Antibody Fv variants against a bacterial HPt domain-containing protein

The target was a bacterial HPt domain-containing protein: MTIKECYEAMGADYQNVLNRFPNEAFIKKFVLKFLDDNSYANLKEAIAAGNVEEAFRAAHTLKGVCLNLGFDNLYKASSAITEIFRAGELAGAEEAFEEVEKQYNITVNAIKAM

The starting Fv, with its heavy (H:) and light (L:) chains each numbered sequentially, was: VH: QVQLQESGPGLVKPSETLSLTCTVSGFSMDRYSIHWVRQAPGKGLEWLGVIVYTGNSYYNTPFTSRLTISVDTSKNQFSLKLSSVTAADTAVYYCARAFFGPLDHWGQGTLVTVSS VL: EIVLTQSPDFQSVTPKEKVTITCRASQSISKNLHWYQQKPDQSPKLLIKHASTLESGIPSRFSGSGSGTDFTLTINSLEAEDAATYYCQQNYKRPYTFGQGTKLEIK

All structures and outcomes reported here were predicted by a model, and none was measured in an experiment.

The first mutant carried H:V52R in CDR-H2, and the modelled interface deteriorated. H:Val52 had rested against Glu45 and Ala49 on a target helix, whereas the arginine mutant could not be placed with confidence. Although arginine can pair with glutamate, it was probably too bulky for a position so close to the helix. The starting design remained the current lead.

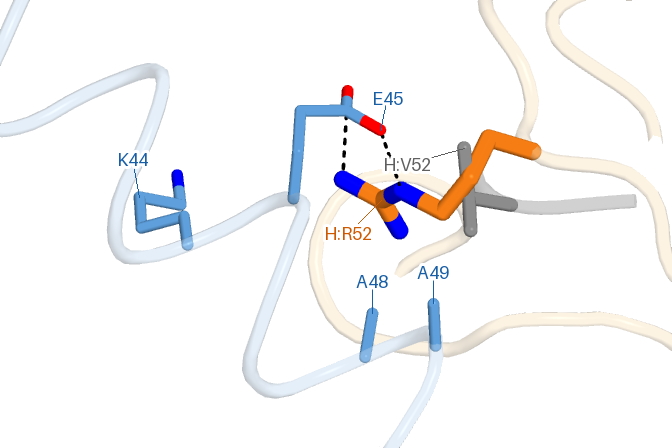
H:V52R is shown with the old side chain in gray, the new one in orange, and target Lys44, Glu45, Ala48 and Ala49 in blue. Dashes in these pictures mark polar contacts in a single prediction; the discussion ignores those that don't recur across predictions.

L:Y92Q, in CDR-L3, was computed to be favorable. L:Tyr92 had only grazed target Glu53 and Gly88, and the glutamine kept just a faint contact with Gly88. Nearby, L:Arg94 lost its salt bridge to target Glu54, so the contacts did not explain the gain. This mutant became the current lead.

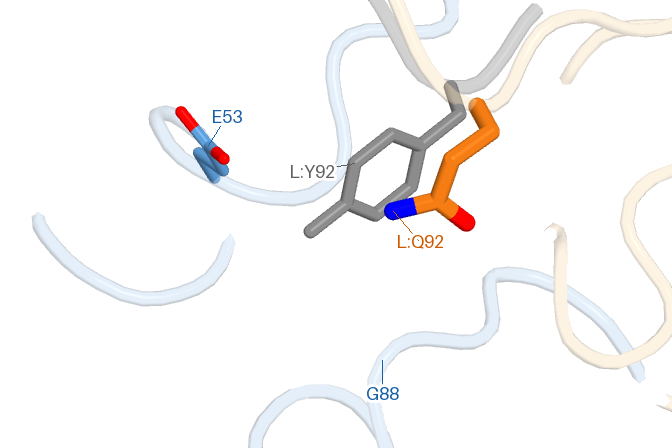
L:Y92Q is shown beside target Glu53 and Gly88.

With H:F99Y in CDR-H3, the modelled interaction got much stronger. H:Phe99 had lain against target Ile47, Ala48 and Phe97, while the tyrosine packed against Ile47 alone. The added hydroxyl may have suited a partly exposed site while preserving the aromatic ring, but no new hydrogen bond appeared to account for so large an effect. The substitution was carried forward alongside L:Y92Q.

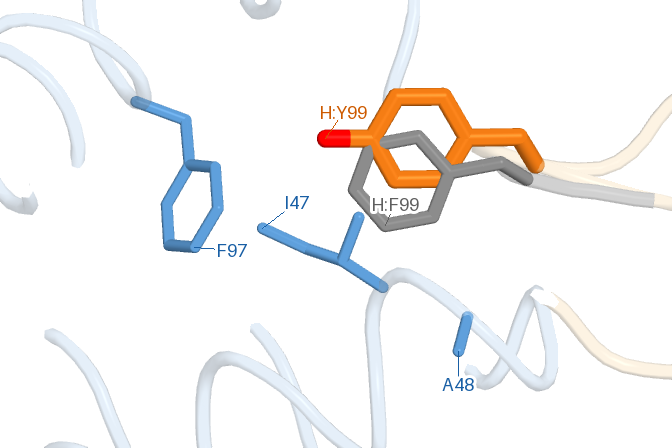
H:F99Y is shown with target Ile47, Ala48 and Phe97.

L:Q92Y returned tyrosine to CDR-L3 and was predicted to diminish binding. L:Gln92 had brushed target Val52 and Gly88, and the restored ring made fuller contact with that valine. Extra packing therefore did not translate into a better design. Glutamine had now been preferred with either phenylalanine or tyrosine at H:99, and it stayed.

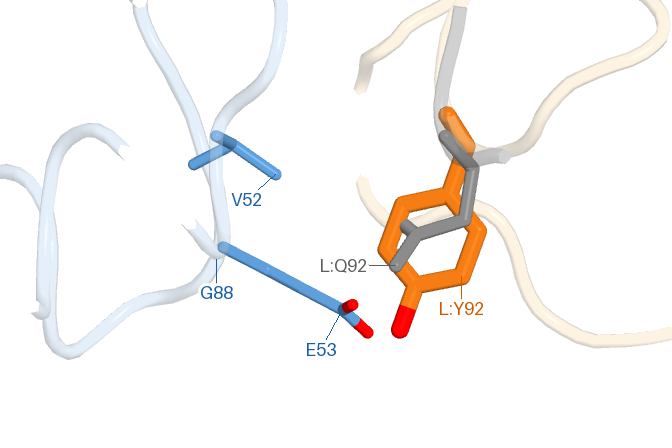
L:Q92Y appears with target Val52, Glu53 and Gly88.

The CDR-H3 substitution H:F100I was predicted to be very harmful. H:Phe100 had nestled among target Ile47, Leu90, Ala93, Glu94 and Phe97, with a hydrogen bond between its backbone and that of Ile47. Isoleucine kept all of this except the contact with Phe97. Elsewhere, H:Asp30 and H:Tyr53 lost their hold on target Lys44, and new contacts from H:Tyr99, L:His50 and L:Tyr96 did not compensate. A short side chain branched next to the backbone may have fitted this largely hydrophobic patch awkwardly. The mutant was set aside.

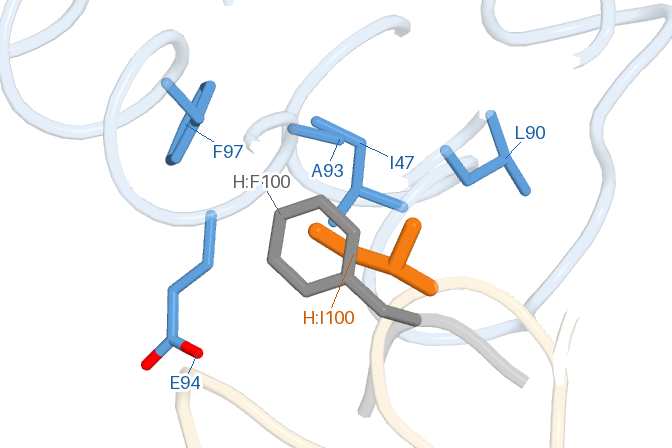
H:F100I is shown among target Ile47, Leu90, Ala93, Glu94 and Phe97.

The modelled interaction got weaker with L:R94N in CDR-L3. In the current lead, L:Arg94 only skimmed target Asn51, and the shorter asparagine found no consistent partner. L:His50 gained packing against target Leu90, while H:Asp30 and H:Tyr53 lost contacts with target Lys44. The cost may have come from a shift in how the Fv sat, since little was lost locally. Arginine was retained.

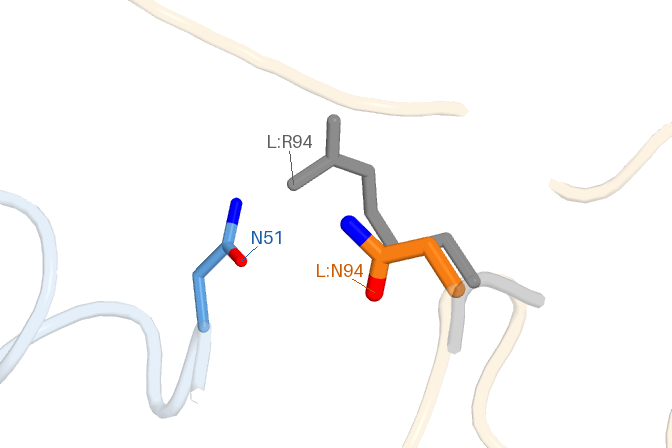
L:R94N is drawn next to target Asn51.

H:Y99H, in CDR-H3, was computed to be strongly unfavorable. Histidine packed against target Ile47 as tyrosine had, although H:Tyr53 lost a hydrogen bond to the backbone of target Glu45. The smaller, more polar ring possibly filled the site less well, but the local contacts gave little sign of so large a penalty. The current lead kept H:Tyr99.

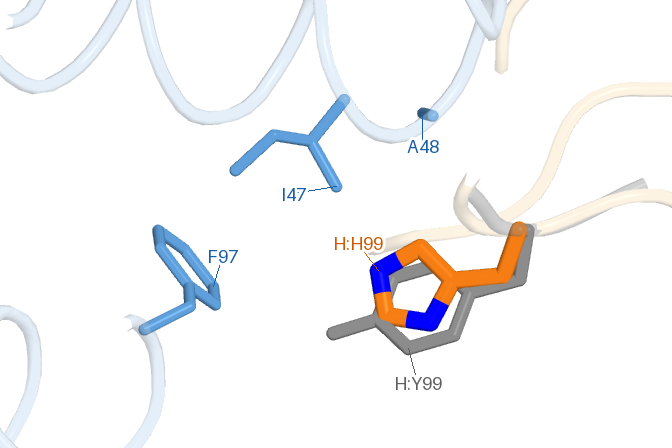
H:Y99H appears with target Ile47, Ala48 and Phe97.

When H:S33D was introduced into CDR-H1, the modelled interface deteriorated sharply. H:Ser33 had formed a hydrogen bond to the backbone of target Ala48, and the mutant gave no reliable arrangement of the complex. A serine hydroxyl can donate a hydrogen bond to a backbone carbonyl in very little space. Aspartate is larger and normally cannot donate one, which plausibly made it a poor match. It was not kept.

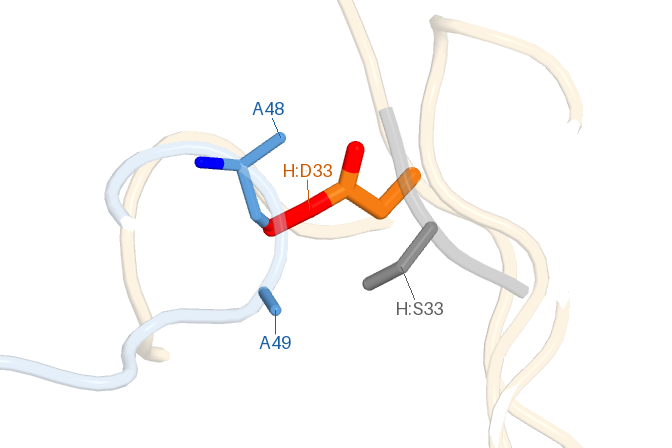
H:S33D is shown beside target Ala48 and Ala49.

H:Y99D in CDR-H3 was predicted to diminish binding greatly. It removed the ring that had leaned on target Ile47, and the position of the Fv became uncertain. A short, charged side chain was presumably unable to cover that hydrophobic residue. Together with the phenylalanine and histidine variants, this suggested a specific preference for tyrosine, which remained in place.

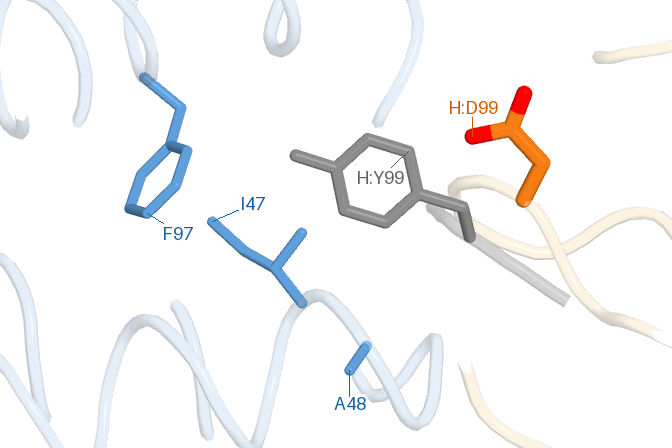
H:Y99D is drawn with target Ile47, Ala48 and Phe97.

In CDR-L2, L:H50F was computed to be unfavorable. L:His50 had packed against Ala91 in a target loop, and phenylalanine reached both Leu90 and Ala91 there. H:Tyr99 also gained contact with target Glu94. However, backbone hydrogen bonds from L:Lys31 to target Glu89 and from H:Asp30 to target Lys44 disappeared. The added packing apparently did not repay these polar losses, and the current lead was unchanged.

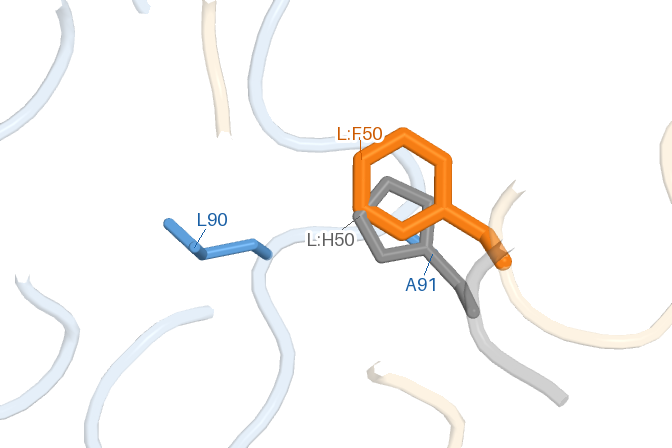
L:H50F is shown with target Leu90 and Ala91.

H:F100M, in CDR-H3, was predicted to be harmless, faring about as well as the current lead. Methionine preserved the backbone hydrogen bond to target Ile47 and the packing against Ile47, Leu90, Ala93 and Glu94. Like isoleucine, it gave up target Phe97, as well as the H:Asp30 hydrogen bond and H:Tyr53 packing at target Lys44. Those losses alone thus could not explain the isoleucine result. More likely, the flexible, unbranched methionine adapted to the patch in a way isoleucine could not. With no clear gain, phenylalanine stayed.

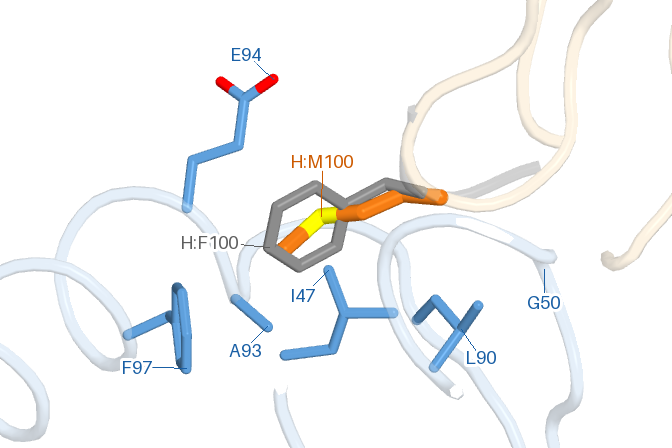
H:F100M appears among target Ile47, Gly50, Leu90, Ala93, Glu94 and Phe97.

The CDR-H2 substitution H:T54R left the modelled interaction about as strong as before. H:Thr54 had packed against target Glu45 and hydrogen bonded to it. Arginine formed a salt bridge with that glutamate and reached farther along the target, packing against Ala41 and hydrogen bonding to Asn42. These gains may have been offset by the cost of ordering a long side chain, or by rearranged contacts around target Lys44. The substitution was not carried forward.

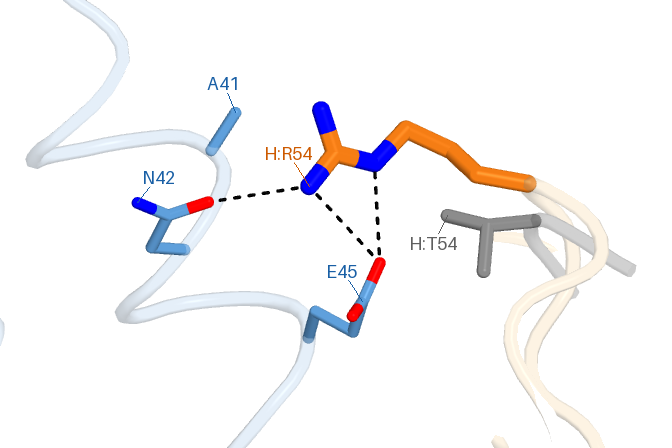
H:T54R is shown with target Ala41, Asn42 and Glu45.

With H:G101R in CDR-H3, the modelled interaction became far weaker. H:Gly101 had lain in light contact with target Ile47, Gly50 and Leu90. Arginine made no lasting contact of its own, and its neighbor H:Phe100 lost the backbone hydrogen bond to target Ile47, although some new packing appeared elsewhere. The loop probably needed the small size or backbone freedom of glycine to seat itself, and glycine was retained.

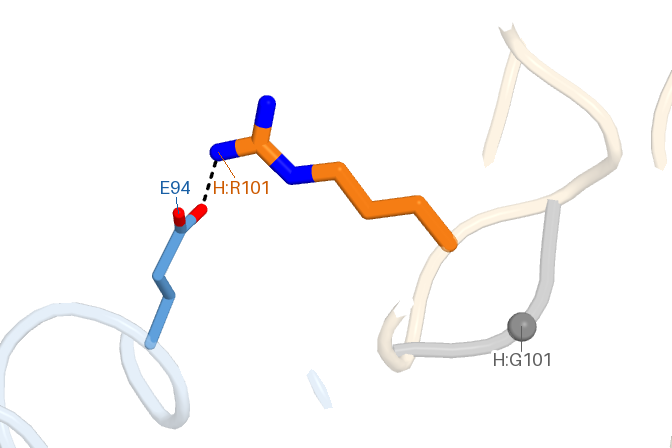
H:G101R is shown with target Glu94, with the old binder laid onto the new pose.

H:S33M in CDR-H1 was predicted to be highly harmful. Methionine removed the hydroxyl that could bond to the backbone of target Ala48, and no dependable model of the complex emerged. Both a charged and a nonpolar replacement had now fared badly, which suggested that the site had room only for a small residue. H:Ser33 stayed.

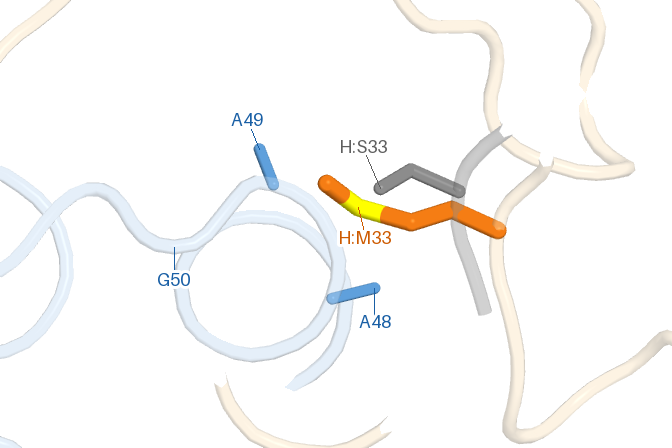
H:S33M is drawn beside target Ala48, Ala49 and Gly50.

The modelled interface deteriorated greatly with L:Y96K in CDR-L3. L:Tyr96 had lightly touched target Ala49, Gly50 and Asn51, where a helix runs into a loop. Lysine did not settle against the target, and L:Lys31 lost its backbone hydrogen bond to target Glu89. Such light contacts hardly explained the size of the effect, but the ring may also have helped shape the binding surface between the antibody chains. The mutant was dropped.

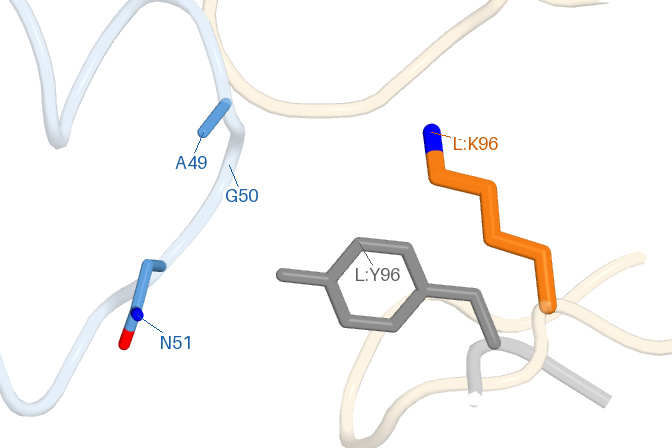
L:Y96K appears with target Ala49, Gly50 and Asn51.

H:H35M, in CDR-H1, was predicted to boost binding. H:His35 had made no consistent contact with the target, whereas methionine just reached target Ala49, against which H:Val52 no longer packed. A flexible, nonpolar side chain may have suited the alanine methyl group or improved packing beneath the loops, though the contact was too faint to settle the reason. This mutant became the current lead, with L:Y92Q and H:F99Y retained.

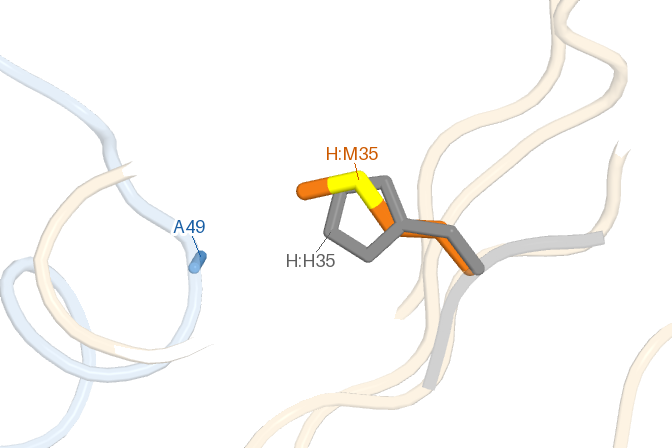
H:H35M is shown next to target Ala49.

L:R94Q in CDR-L3 was computed to be neutral. Glutamine grazed target Asn51 much as arginine had, while L:Asn32 lost its packing against target Glu89. Set beside the asparagine mutant, which had been made before H:H35M, this suggested that reach mattered more here than positive charge. The current lead kept its arginine.

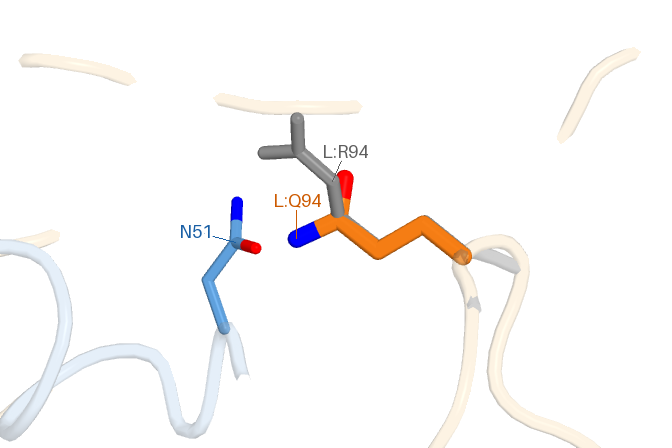
L:R94Q is drawn with target Asn51.

For H:R31N in CDR-H1, the modelled interaction got weaker. H:Arg31 had formed a salt bridge with target Glu101 while lying near the like charge of target Lys44. Asparagine replaced that possible repulsion with a hydrogen bond to Lys44 but gave up the salt bridge, which was apparently worth more. The substitution was not kept.

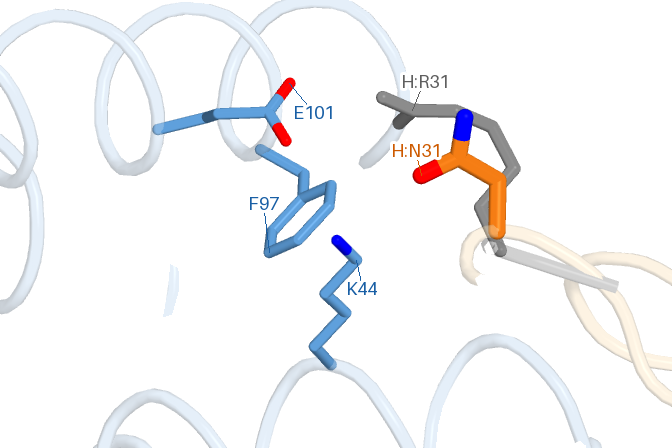
H:R31N is shown with target Lys44, Phe97 and Glu101.

The best design overall combined H:H35M, H:F99Y and L:Y92Q. Its interface was modelled with confidence and was computed to be far more favorable than that of the start. Its sequence was: VH: QVQLQESGPGLVKPSETLSLTCTVSGFSMDRYSIMWVRQAPGKGLEWLGVIVYTGNSYYNTPFTSRLTISVDTSKNQFSLKLSSVTAADTAVYYCARAYFGPLDHWGQGTLVTVSS VL: EIVLTQSPDFQSVTPKEKVTITCRASQSISKNLHWYQQKPDQSPKLLIKHASTLESGIPSRFSGSGSGTDFTLTINSLEAEDAATYYCQQNQKRPYTFGQGTKLEIK

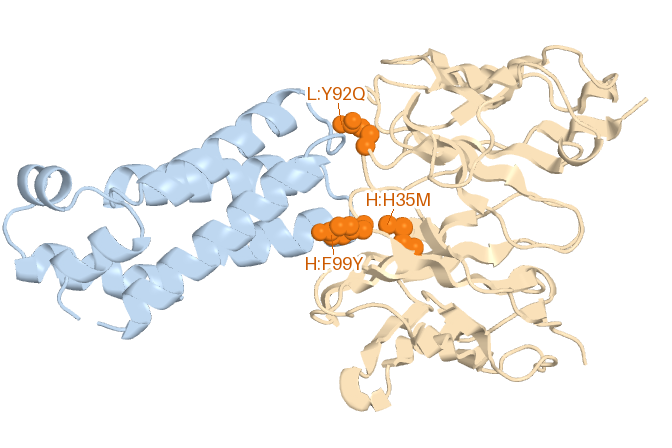
The whole final complex is shown with the target in pale blue, the binder in pale orange, and the side chains that differ from the start as orange spheres.

The predictions favored a binder that fitted closely around the target helix running through Lys44 to Ala49, with CDR-H3 covering target Ile47. Tyrosine was strongly preferred at H:99 over phenylalanine, histidine or aspartate. H:100 needed a hydrophobic side chain of suitable shape, phenylalanine or methionine, for the patch formed by target Ile47, Leu90, Ala93 and Glu94. Close to the helix, the compact H:Ser33, H:Val52 and H:Gly101 did better than every larger replacement tried, while methionine was preferred to histidine at H:35.

Around this core, the models favored arginine at H:31 to pair with target Glu101, and accepted either threonine or arginine at H:54 as a polar partner for target Glu45. In the best design, the light chain held the target loops through hydrogen bonds from L:Lys31 and L:Asn32 to Glu89 and Gly88, and from L:Asn91 and L:Tyr96 to the backbone around Gly50. It did best with histidine at L:50, glutamine at L:92 and a long polar side chain at L:94. The changes predicted to be most worth avoiding were bulk at the compact positions, isoleucine at H:100, and loss of the tyrosines at H:99 and L:96. Added packing alone was not a reliable sign of stronger predicted binding.